# Side-chain replacements in a nanobody designed against XisI

The target is the XisI protein from Nostocales.

Target sequence: MDKLEKYRQIIVSIVEKHAKYKPSHGRIEALSICDQESDNYLLMDTGWDKTGRVHAVVFHVRIIDSKIYIEWDGTERGITTHIGT

Starting nanobody, numbered sequentially along the chain: QVQLQQSGGGLVQAGGSLRLSCAASGRTDDILAVGWFRQAPGKEREFVGGIYRVTRVTTYADSVRGRFTISRDDAKATVYLQMNSLKPEDTAVYYCATADANGYGFDEEDLDIWGQGTQVTVSS

In silico complex, binder last:
């Protein structure tokens, strides 16, 4: 398995884990967006709560030239601990 | 704990099709993804493809891309490997395995739970 495909599997696994534990109850849902063609990987919260509209990127990861970029990370603990090194 | 029960293998002529099943039981909430692997006689076990539970992303090894399709039935906690246009080179014991919460991707070292194996034999 080449290095790029390994990176994609790791990133999708991170999205998978976070999406599993995001609540879909009520009017808020977690949207996972995994586009392997452009190598953009997002988890979003969208919907409504008692304070109004919820529309937020939870995190956004890209691969550019075989390198991983964390474009946004709004998670409490950060997603870099799951990538390792 | 989680257990994986496989079924669906057998003997088929080249060009034929088979569907393998991998049924999960027990504490299936911990399953993040299911991967398929195969091992031909005298060869190392190789990755065939996998499917993630929530994102539903699928991935395939180049040797099977376009011929094999992975799907899941949430109600039955079952993952399927549909194998079309089978070749003698596809002859192997096929295994399903789960990716757990501590691992990333489908590296064998990260997969703790394996099915018992299903023989697929493709005759010429």
């Amino acid at each position: 398995m080449d290095k790029l495909e390994k990176y994609r599997q790791i990133i999708v696994s991170i999205v998978e884990k976070h999406a599993k534990y995001k609540p879909s109850h009520g009017r808020i849902e977690a949207l996972s967006i995994c586009d392997q063609e452009s190598d953009n990987y997002l988890l979003m919260d969208t919907g409504w709560d008692k304070t109004g509209r919820v529309h937020a990127v939870v995190f956004h990861v890209r691969i550019i030239d075989s390198k991983i970029y964390i474009e946004w990370d709004g998670t409490e603990r950060g997603i870099t601990t799951h990538i390792g090194t | 704990q989680v257990q994986l029960q496989q079924s669906g293998g057998g003997l088929v002529q080249a060009g034929g099709s088979l569907r393998l099943s991998c049924a999960a039981s027990g504490r299936t909430d911990d399953i993040l993804a299911v991967g398929w692997f195969r091992q031909a006689p005298g060869k190392e076990r190789e990755f065939v493809g996998g499917i993630y539970r929530v994102t539903r992303v699928t991935t395939y090894a180049d040797s099977v891309r376009g011929r094999f399709t992975i799907s899941r039935d949430d109600a039955k906690a079952t993952v399927y490997l549909q194998m079309n246009s089978l070749k003698p080179e596809d002859t192997a014991v096929y295994y399903c395995a789960t990716a757990d919460a501590n691992g990333y991707g489908f590296d064998e070292e990260d997969l703790d739970i394996w099915g018992q194996g299903t023989q697929v034999t493709v005759s010429s």

All structures and binding outcomes here are computed predictions, and none comes from an experiment.

Round 1. The starting binder receives two replacements: Y to M at position 52 in CDR2, and Y to F at position 104 in CDR3. Y52 lies against target V12, S13 and E16, hydrogen-bonding to S13 and the backbone of Q9, while Y104 rests on target I10, S13, I14 and K17. The variant is predicted to bind much worse, so the start remains the running best. No reliable pose emerges, and this round alone cannot tell which replacement is responsible.

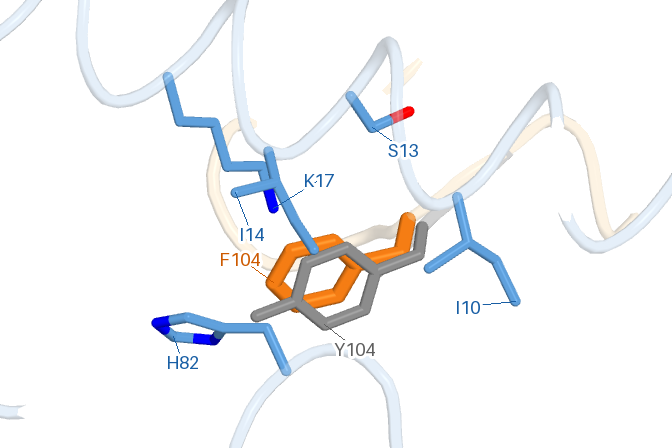
Y to F at position 104 beside target I10, S13, I14, K17 and H82, with the old side chain gray, the new one orange and target residues blue. Only one of the repeated predictions is pictured each time, with dashes for its possible hydrogen bonds; a bond that most other predictions lack is treated as absent in the text.

Round 2. The binder changes from Y to L at position 52, the site that contacts target Q9, V12, S13 and E16. The predicted effect is strongly negative, and the tyrosine stays. The model cannot place this variant with confidence. Leucine is hydrophobic but has neither a flat ring nor a hydroxyl, and either loss could matter.

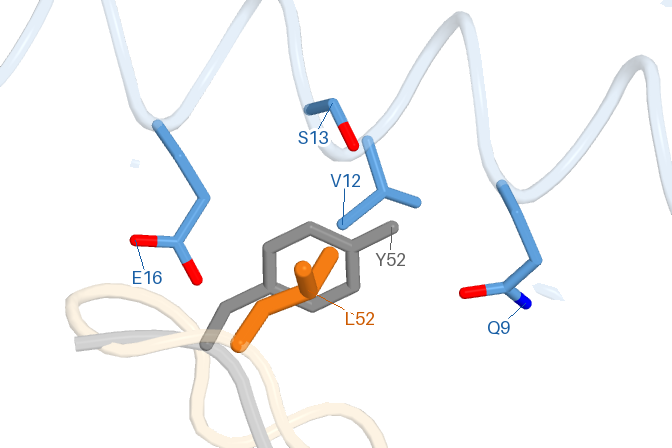
Y to L at position 52, with target Q9, V12, S13 and E16.

Round 3. Y to F at position 104 is tried alone, on the ring that covers target I10, S13, I14 and K17. Predicted binding is essentially unchanged, and the start is still the running best. Phenylalanine keeps all four contacts and also reaches target H82. The hydroxyl seems dispensable here, which points to the methionine as the likely problem in round 1.

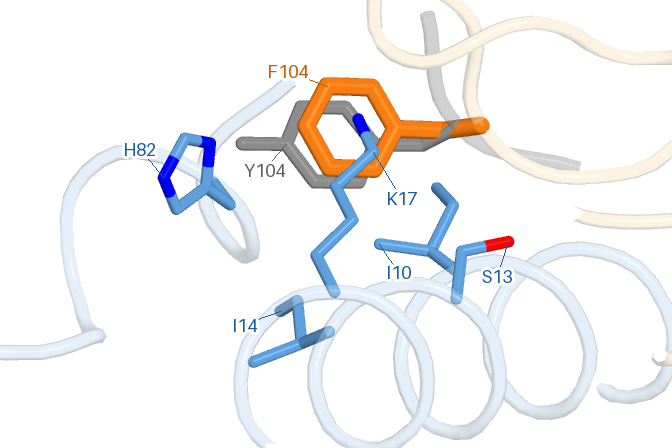
Y to F at position 104, with target I10, S13, I14, K17 and H82.

Round 4. The replacement is Y to F at position 52, removing the hydroxyl from a residue that hydrogen-bonds to target Q9 and S13 and leans on V12, S13 and E16. This variant is predicted to bind better and becomes the running best. Both hydrogen bonds vanish, but the packing survives, and binder L32 gains contact with target Y21. The ring appears to be what counts. A partly buried hydroxyl must give up water, and its new hydrogen bonds may not repay that cost.

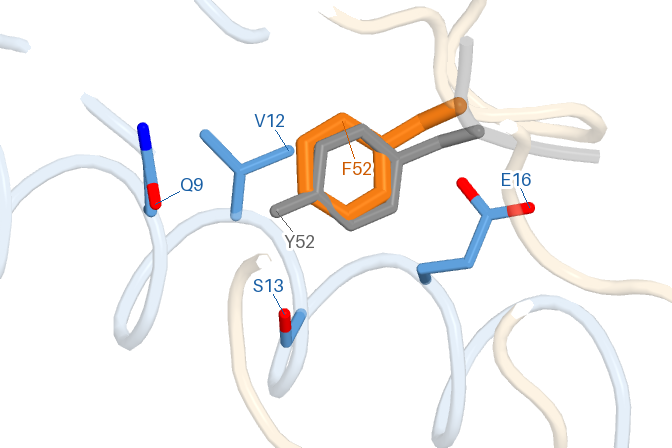
Y to F at position 52, with target Q9, V12, S13 and E16.

Round 5. L to V at position 32 in CDR1 is paired with F to Y at position 106 in CDR3. Binder L32 touches target E16, K17, K20 and Y21, while F106 sits against target Q9 and hydrogen-bonds to it through the backbone. The predicted effect is negative, and neither is kept. Y106 preserves the Q9 contacts, but V32 reaches only E16, and binder T59 trades its hydrogen bond to target E5 for simple packing. Valine's shorter reach is a plausible cause, though the pairing leaves that uncertain.

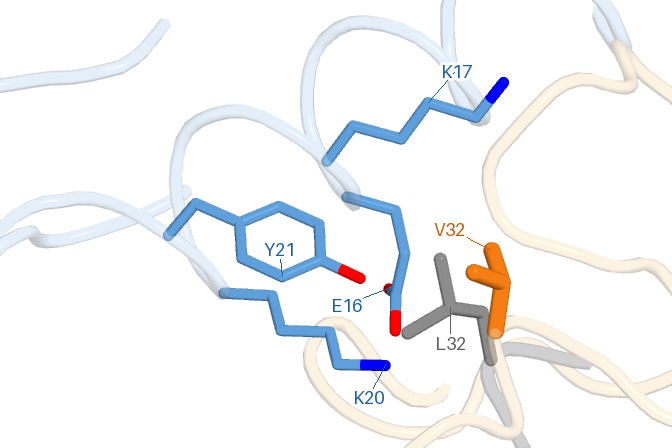
L to V at position 32, with target E16, K17, K20 and Y21.

Round 6. In CDR2, the binder changes from V to I at position 57, where valine meets target V12, C34 and Q36. The result is predicted to bind worse, so valine stays. Isoleucine holds V12 and C34 but loses Q36. Binder L32 also leaves target Y21, binder T55 leaves target V15, and the backbone of binder T58 loses its hydrogen bond to Q36. One extra carbon in a snug site may be enough to shift the binder.

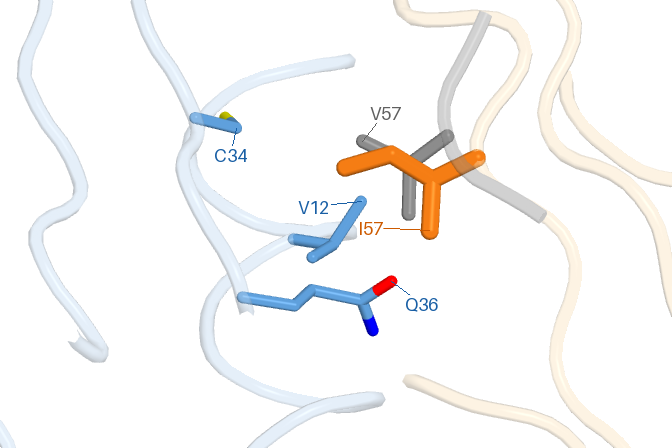
V to I at position 57, with target V12, C34 and Q36.

Round 7. CDR3 takes N to G at position 102 and F to R at position 106. N102 only grazes target K17, whereas F106 has both packing and a backbone hydrogen bond with target Q9. The predicted effect is strongly negative, and both are dropped. There is no dependable pose to inspect. Glycine may loosen the loop, or arginine may sit poorly near the positive target K6; the two cannot be separated.

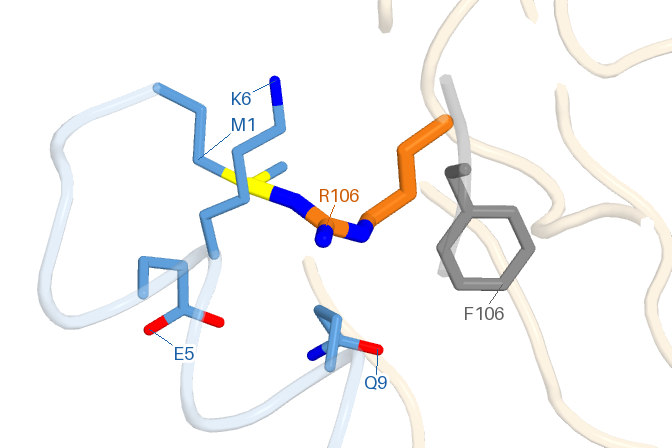
F to R at position 106, with target M1, E5, K6 and Q9.

Round 8. Next comes F to K at position 52, where the binder's ring lies across target V12, S13 and E16. The lysine variant is predicted to bind far worse and is discarded. It has no trustworthy pose. Although E16 offers an opposite charge, a flexible charged chain is probably a poor substitute for a flat nonpolar surface.

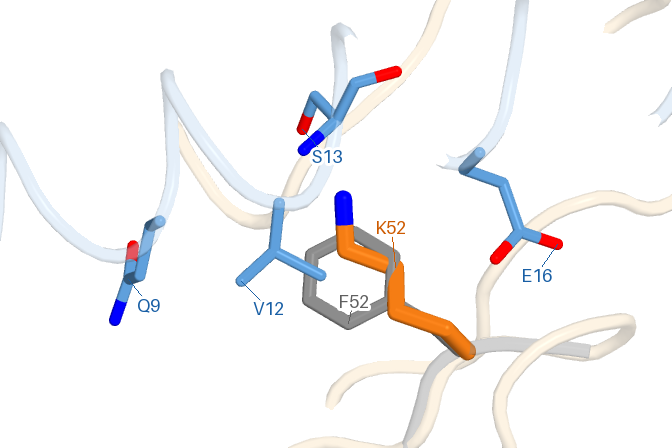
F to K at position 52, laid onto the earlier design's pose, with target Q9, V12, S13 and E16.

Round 9. The binder's ring over target V12, S13 and E16 is exchanged again, with F to M at position 52. The predicted effect is large and negative, leaving the running best as it was. Methionine touches the same three residues, and the only loss is between binder L32 and target Y21. That hardly explains so large a drop, but a flexible chain may fit the same neighbors less well than a rigid ring.

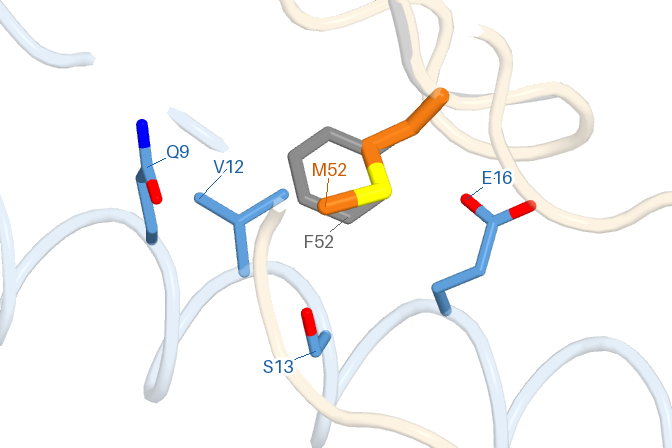
F to M at position 52, with target Q9, V12, S13 and E16.

Round 10. The replacement is Y to I at position 104. In the running best, this tyrosine contacts target I10, S13, I14, K17 and H82, with a hydrogen bond to H82. With isoleucine the binder is predicted to bind much worse, so tyrosine is retained. The pose becomes uncertain. Since phenylalanine is tolerated here, the missing ring is a likelier cause than the missing hydroxyl.

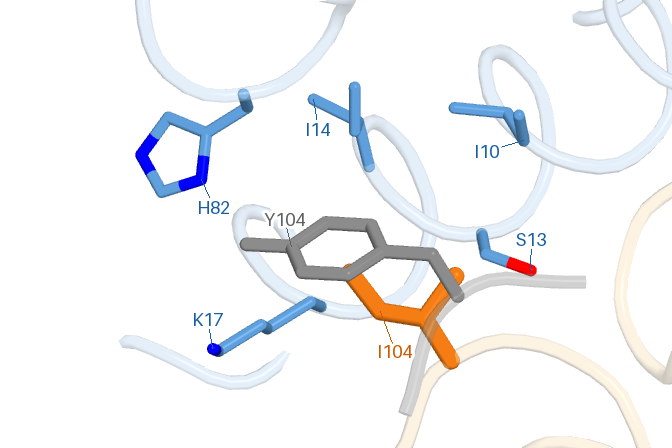
Y to I at position 104, with target I10, S13, I14, K17 and H82.

Round 11. CDR3 changes from G to D at position 105, whose backbone hydrogen-bonds to target S13. The predicted effect is sharply negative, and glycine stays. No convincing pose is found. Glycine allows close approach and unusual backbone angles, so a charged side chain may crowd the target helix or distort the loop.

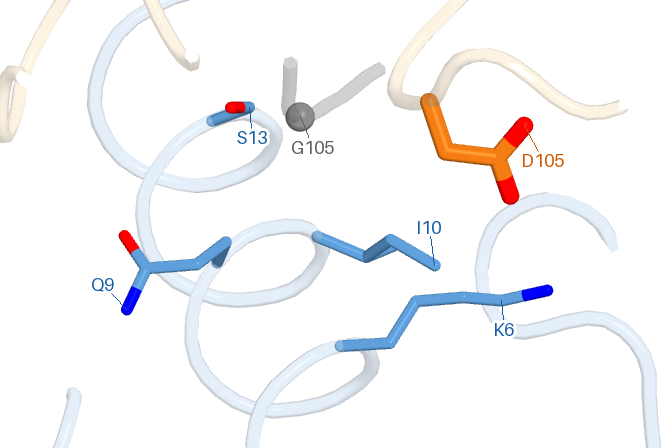
G to D at position 105, with target K6, Q9, I10 and S13.

Round 12. CDR2 receives R to I at position 53. The arginine makes a backbone hydrogen bond to target E16, and its positive charge lies near that of target K20. The variant is predicted to bind better and takes over as the running best. Isoleucine keeps the backbone bond and adds no contacts, while binder V57 slips off target Q36. Relief of the repulsion with K20 is the likely benefit.

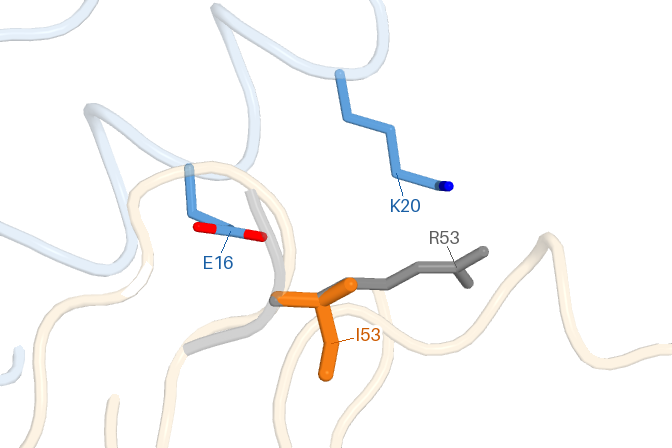
R to I at position 53, with target E16 and K20.

Round 13. The binder changes from F to L at position 106, which rests on target Q9 and bonds to it through the backbone. Here the predicted effect is negative, and phenylalanine is kept. Leucine makes both contacts too, so they do not explain the difference. The broader ring may cover Q9 better or help support the loop.

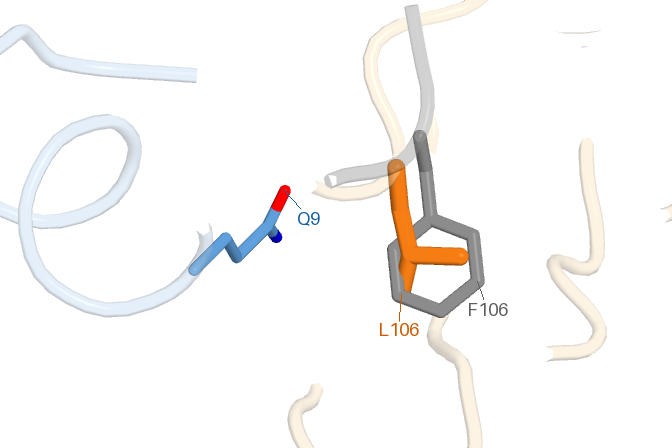
F to L at position 106, with target Q9.

Round 14. F to N at position 52 puts an amide where the binder's ring touches target V12, S13 and E16. This design is predicted to bind far worse and is set aside. The model gives it no secure placement. Asparagine is small and polar, and probably leaves much of the helix surface uncovered.

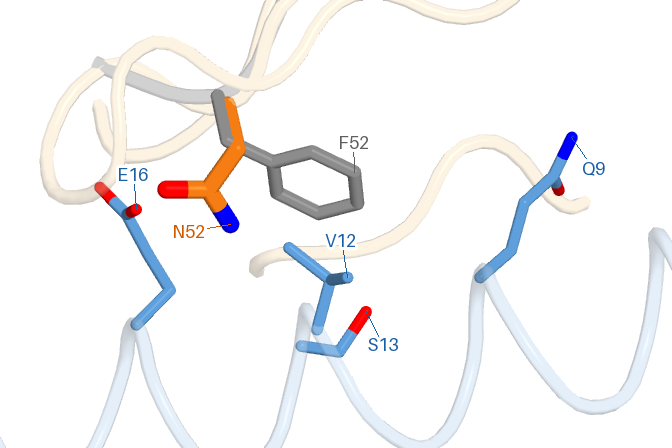
F to N at position 52, laid onto the earlier design's pose, with target Q9, V12, S13 and E16.

Round 15. CDR3 takes G to K at position 103, where the backbone hydrogen-bonds to target K17. The variant is predicted to bind worse, and the running best keeps its glycine. The hydrogen bond is gone, and the new lysine merely brushes target S13. A side chain may reshape this turn, and its positive charge may be unwelcome near K17.

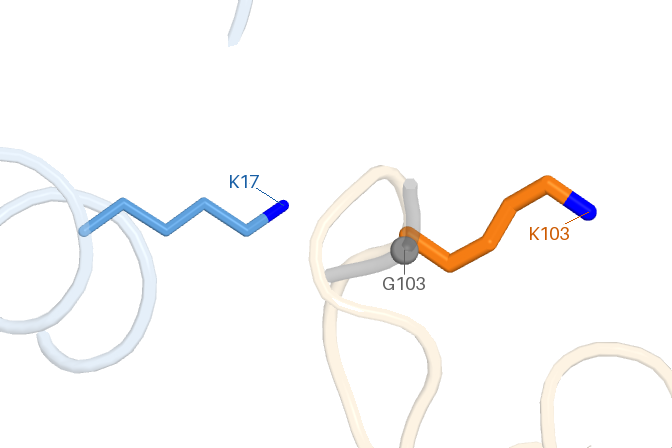
G to K at position 103, with target K17.

Round 16. With F to V at position 52, a short branched side chain replaces the binder's ring on target V12, S13 and E16. The predicted effect is strongly negative, so phenylalanine stays. The pose is too doubtful to read. Taken with leucine and methionine, this suggests that hydrophobicity without aromatic shape is not enough here.

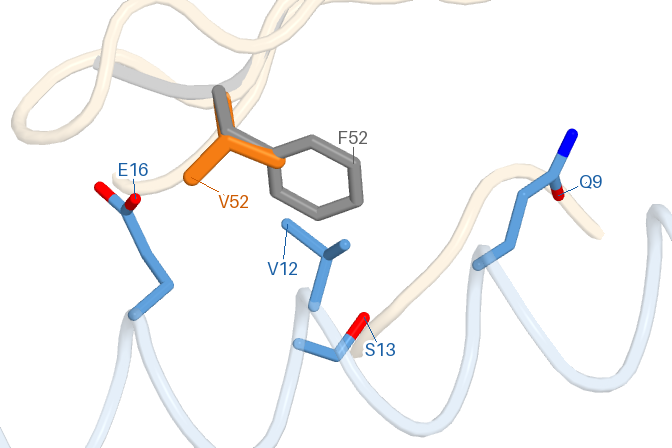
F to V at position 52, laid onto the earlier design's pose, with target Q9, V12, S13 and E16.

Round 17. CDR1 changes from D to A at position 29, which hydrogen-bonds to target K20 through its backbone. The alanine variant is predicted to bind much worse and is not carried forward. It yields no reliable pose. Alanine could make the same backbone bond, so that contact does not explain the loss. Aspartate may shape the loop or attract the nearby lysine.

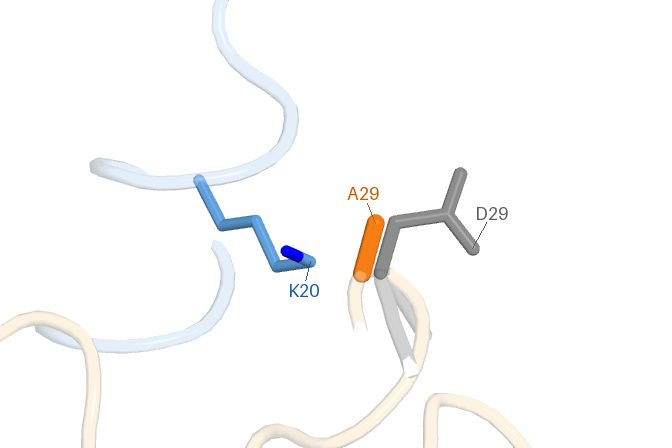
D to A at position 29, laid onto the earlier design's pose, with target K20.

Round 18. CDR3 receives Y to W at position 104 and D to A at position 107. Y104 lies on target I10, S13, I14 and K17, and D107 forms a salt bridge with target K6. The predicted effect is positive, and both enter the running best. W104 touches I10, K17 and H82 and makes a backbone hydrogen bond to S13, while A107 gives up the salt bridge and just skims target M1 and Q9. Binder F52 gains contact with Q9 as binder T59 loses it, and binder V57 regains target Q36. The larger ring may seat the loop better, but neither replacement is tested alone, so neither can be credited.

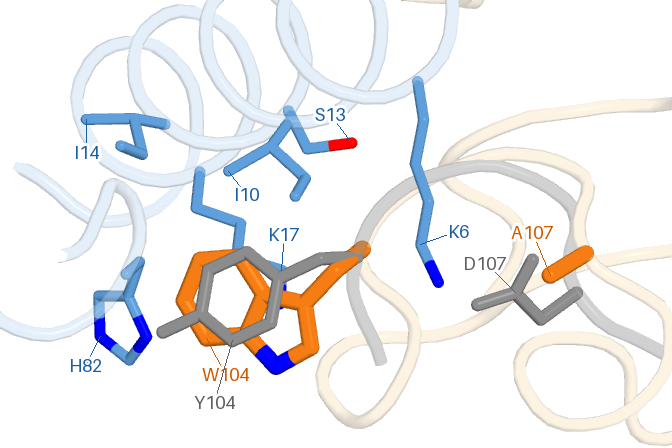
Y to W at position 104 and D to A at position 107, with target K6, I10, S13, I14, K17 and H82.

The design from round 18 is the best overall, carrying F52, I53, W104 and A107. It is predicted to bind far better than the start, with moderate confidence in the modelled interface.

Final sequence: QVQLQQSGGGLVQAGGSLRLSCAASGRTDDILAVGWFRQAPGKEREFVGGIFIVTRVTTYADSVRGRFTISRDDAKATVYLQMNSLKPEDTAVYYCATADANGWGFAEEDLDIWGQGTQVTVSS

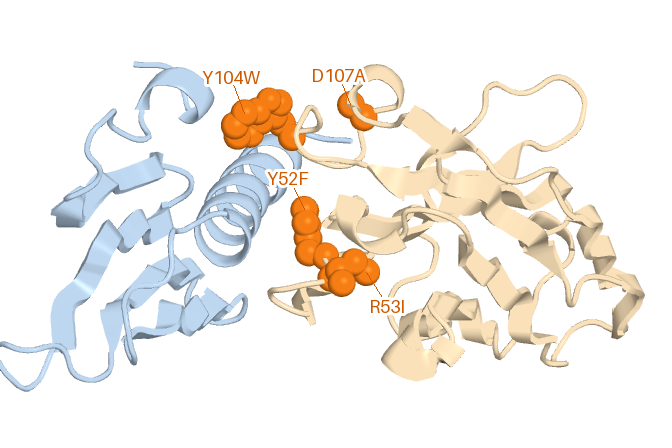
The whole final complex, with the target pale blue, the binder pale orange and the side chains that differ from the start as orange spheres.

The predictions favor a binder that lays two aromatic rings against the target helix running through Q9, S13 and K17. Binder position 52, over target V12, S13 and E16, does best with phenylalanine, and every nonaromatic residue tried there fares far worse. Position 104, near target I10, K17 and H82, accepts tyrosine or phenylalanine, and holds tryptophan in the best design, but does not tolerate isoleucine. At position 106, phenylalanine is preferred to leucine against target Q9.

Around these rings, the predictions favor keeping the binder's backbone hydrogen bonds to target Q9, S13, E16, K17 and K20, along with glycines at 103 and 105, aspartate at 29 and valine at 57. Leucine at 32 is worth retaining, though the evidence comes from a paired change. An uncharged isoleucine at 53 suits the neighborhood of target K20, and the salt bridge to target K6 can be given up, at least alongside W104. The changes to avoid are removing the rings, adding bulk where the fit is close, and placing positive charge beside the target's lysines.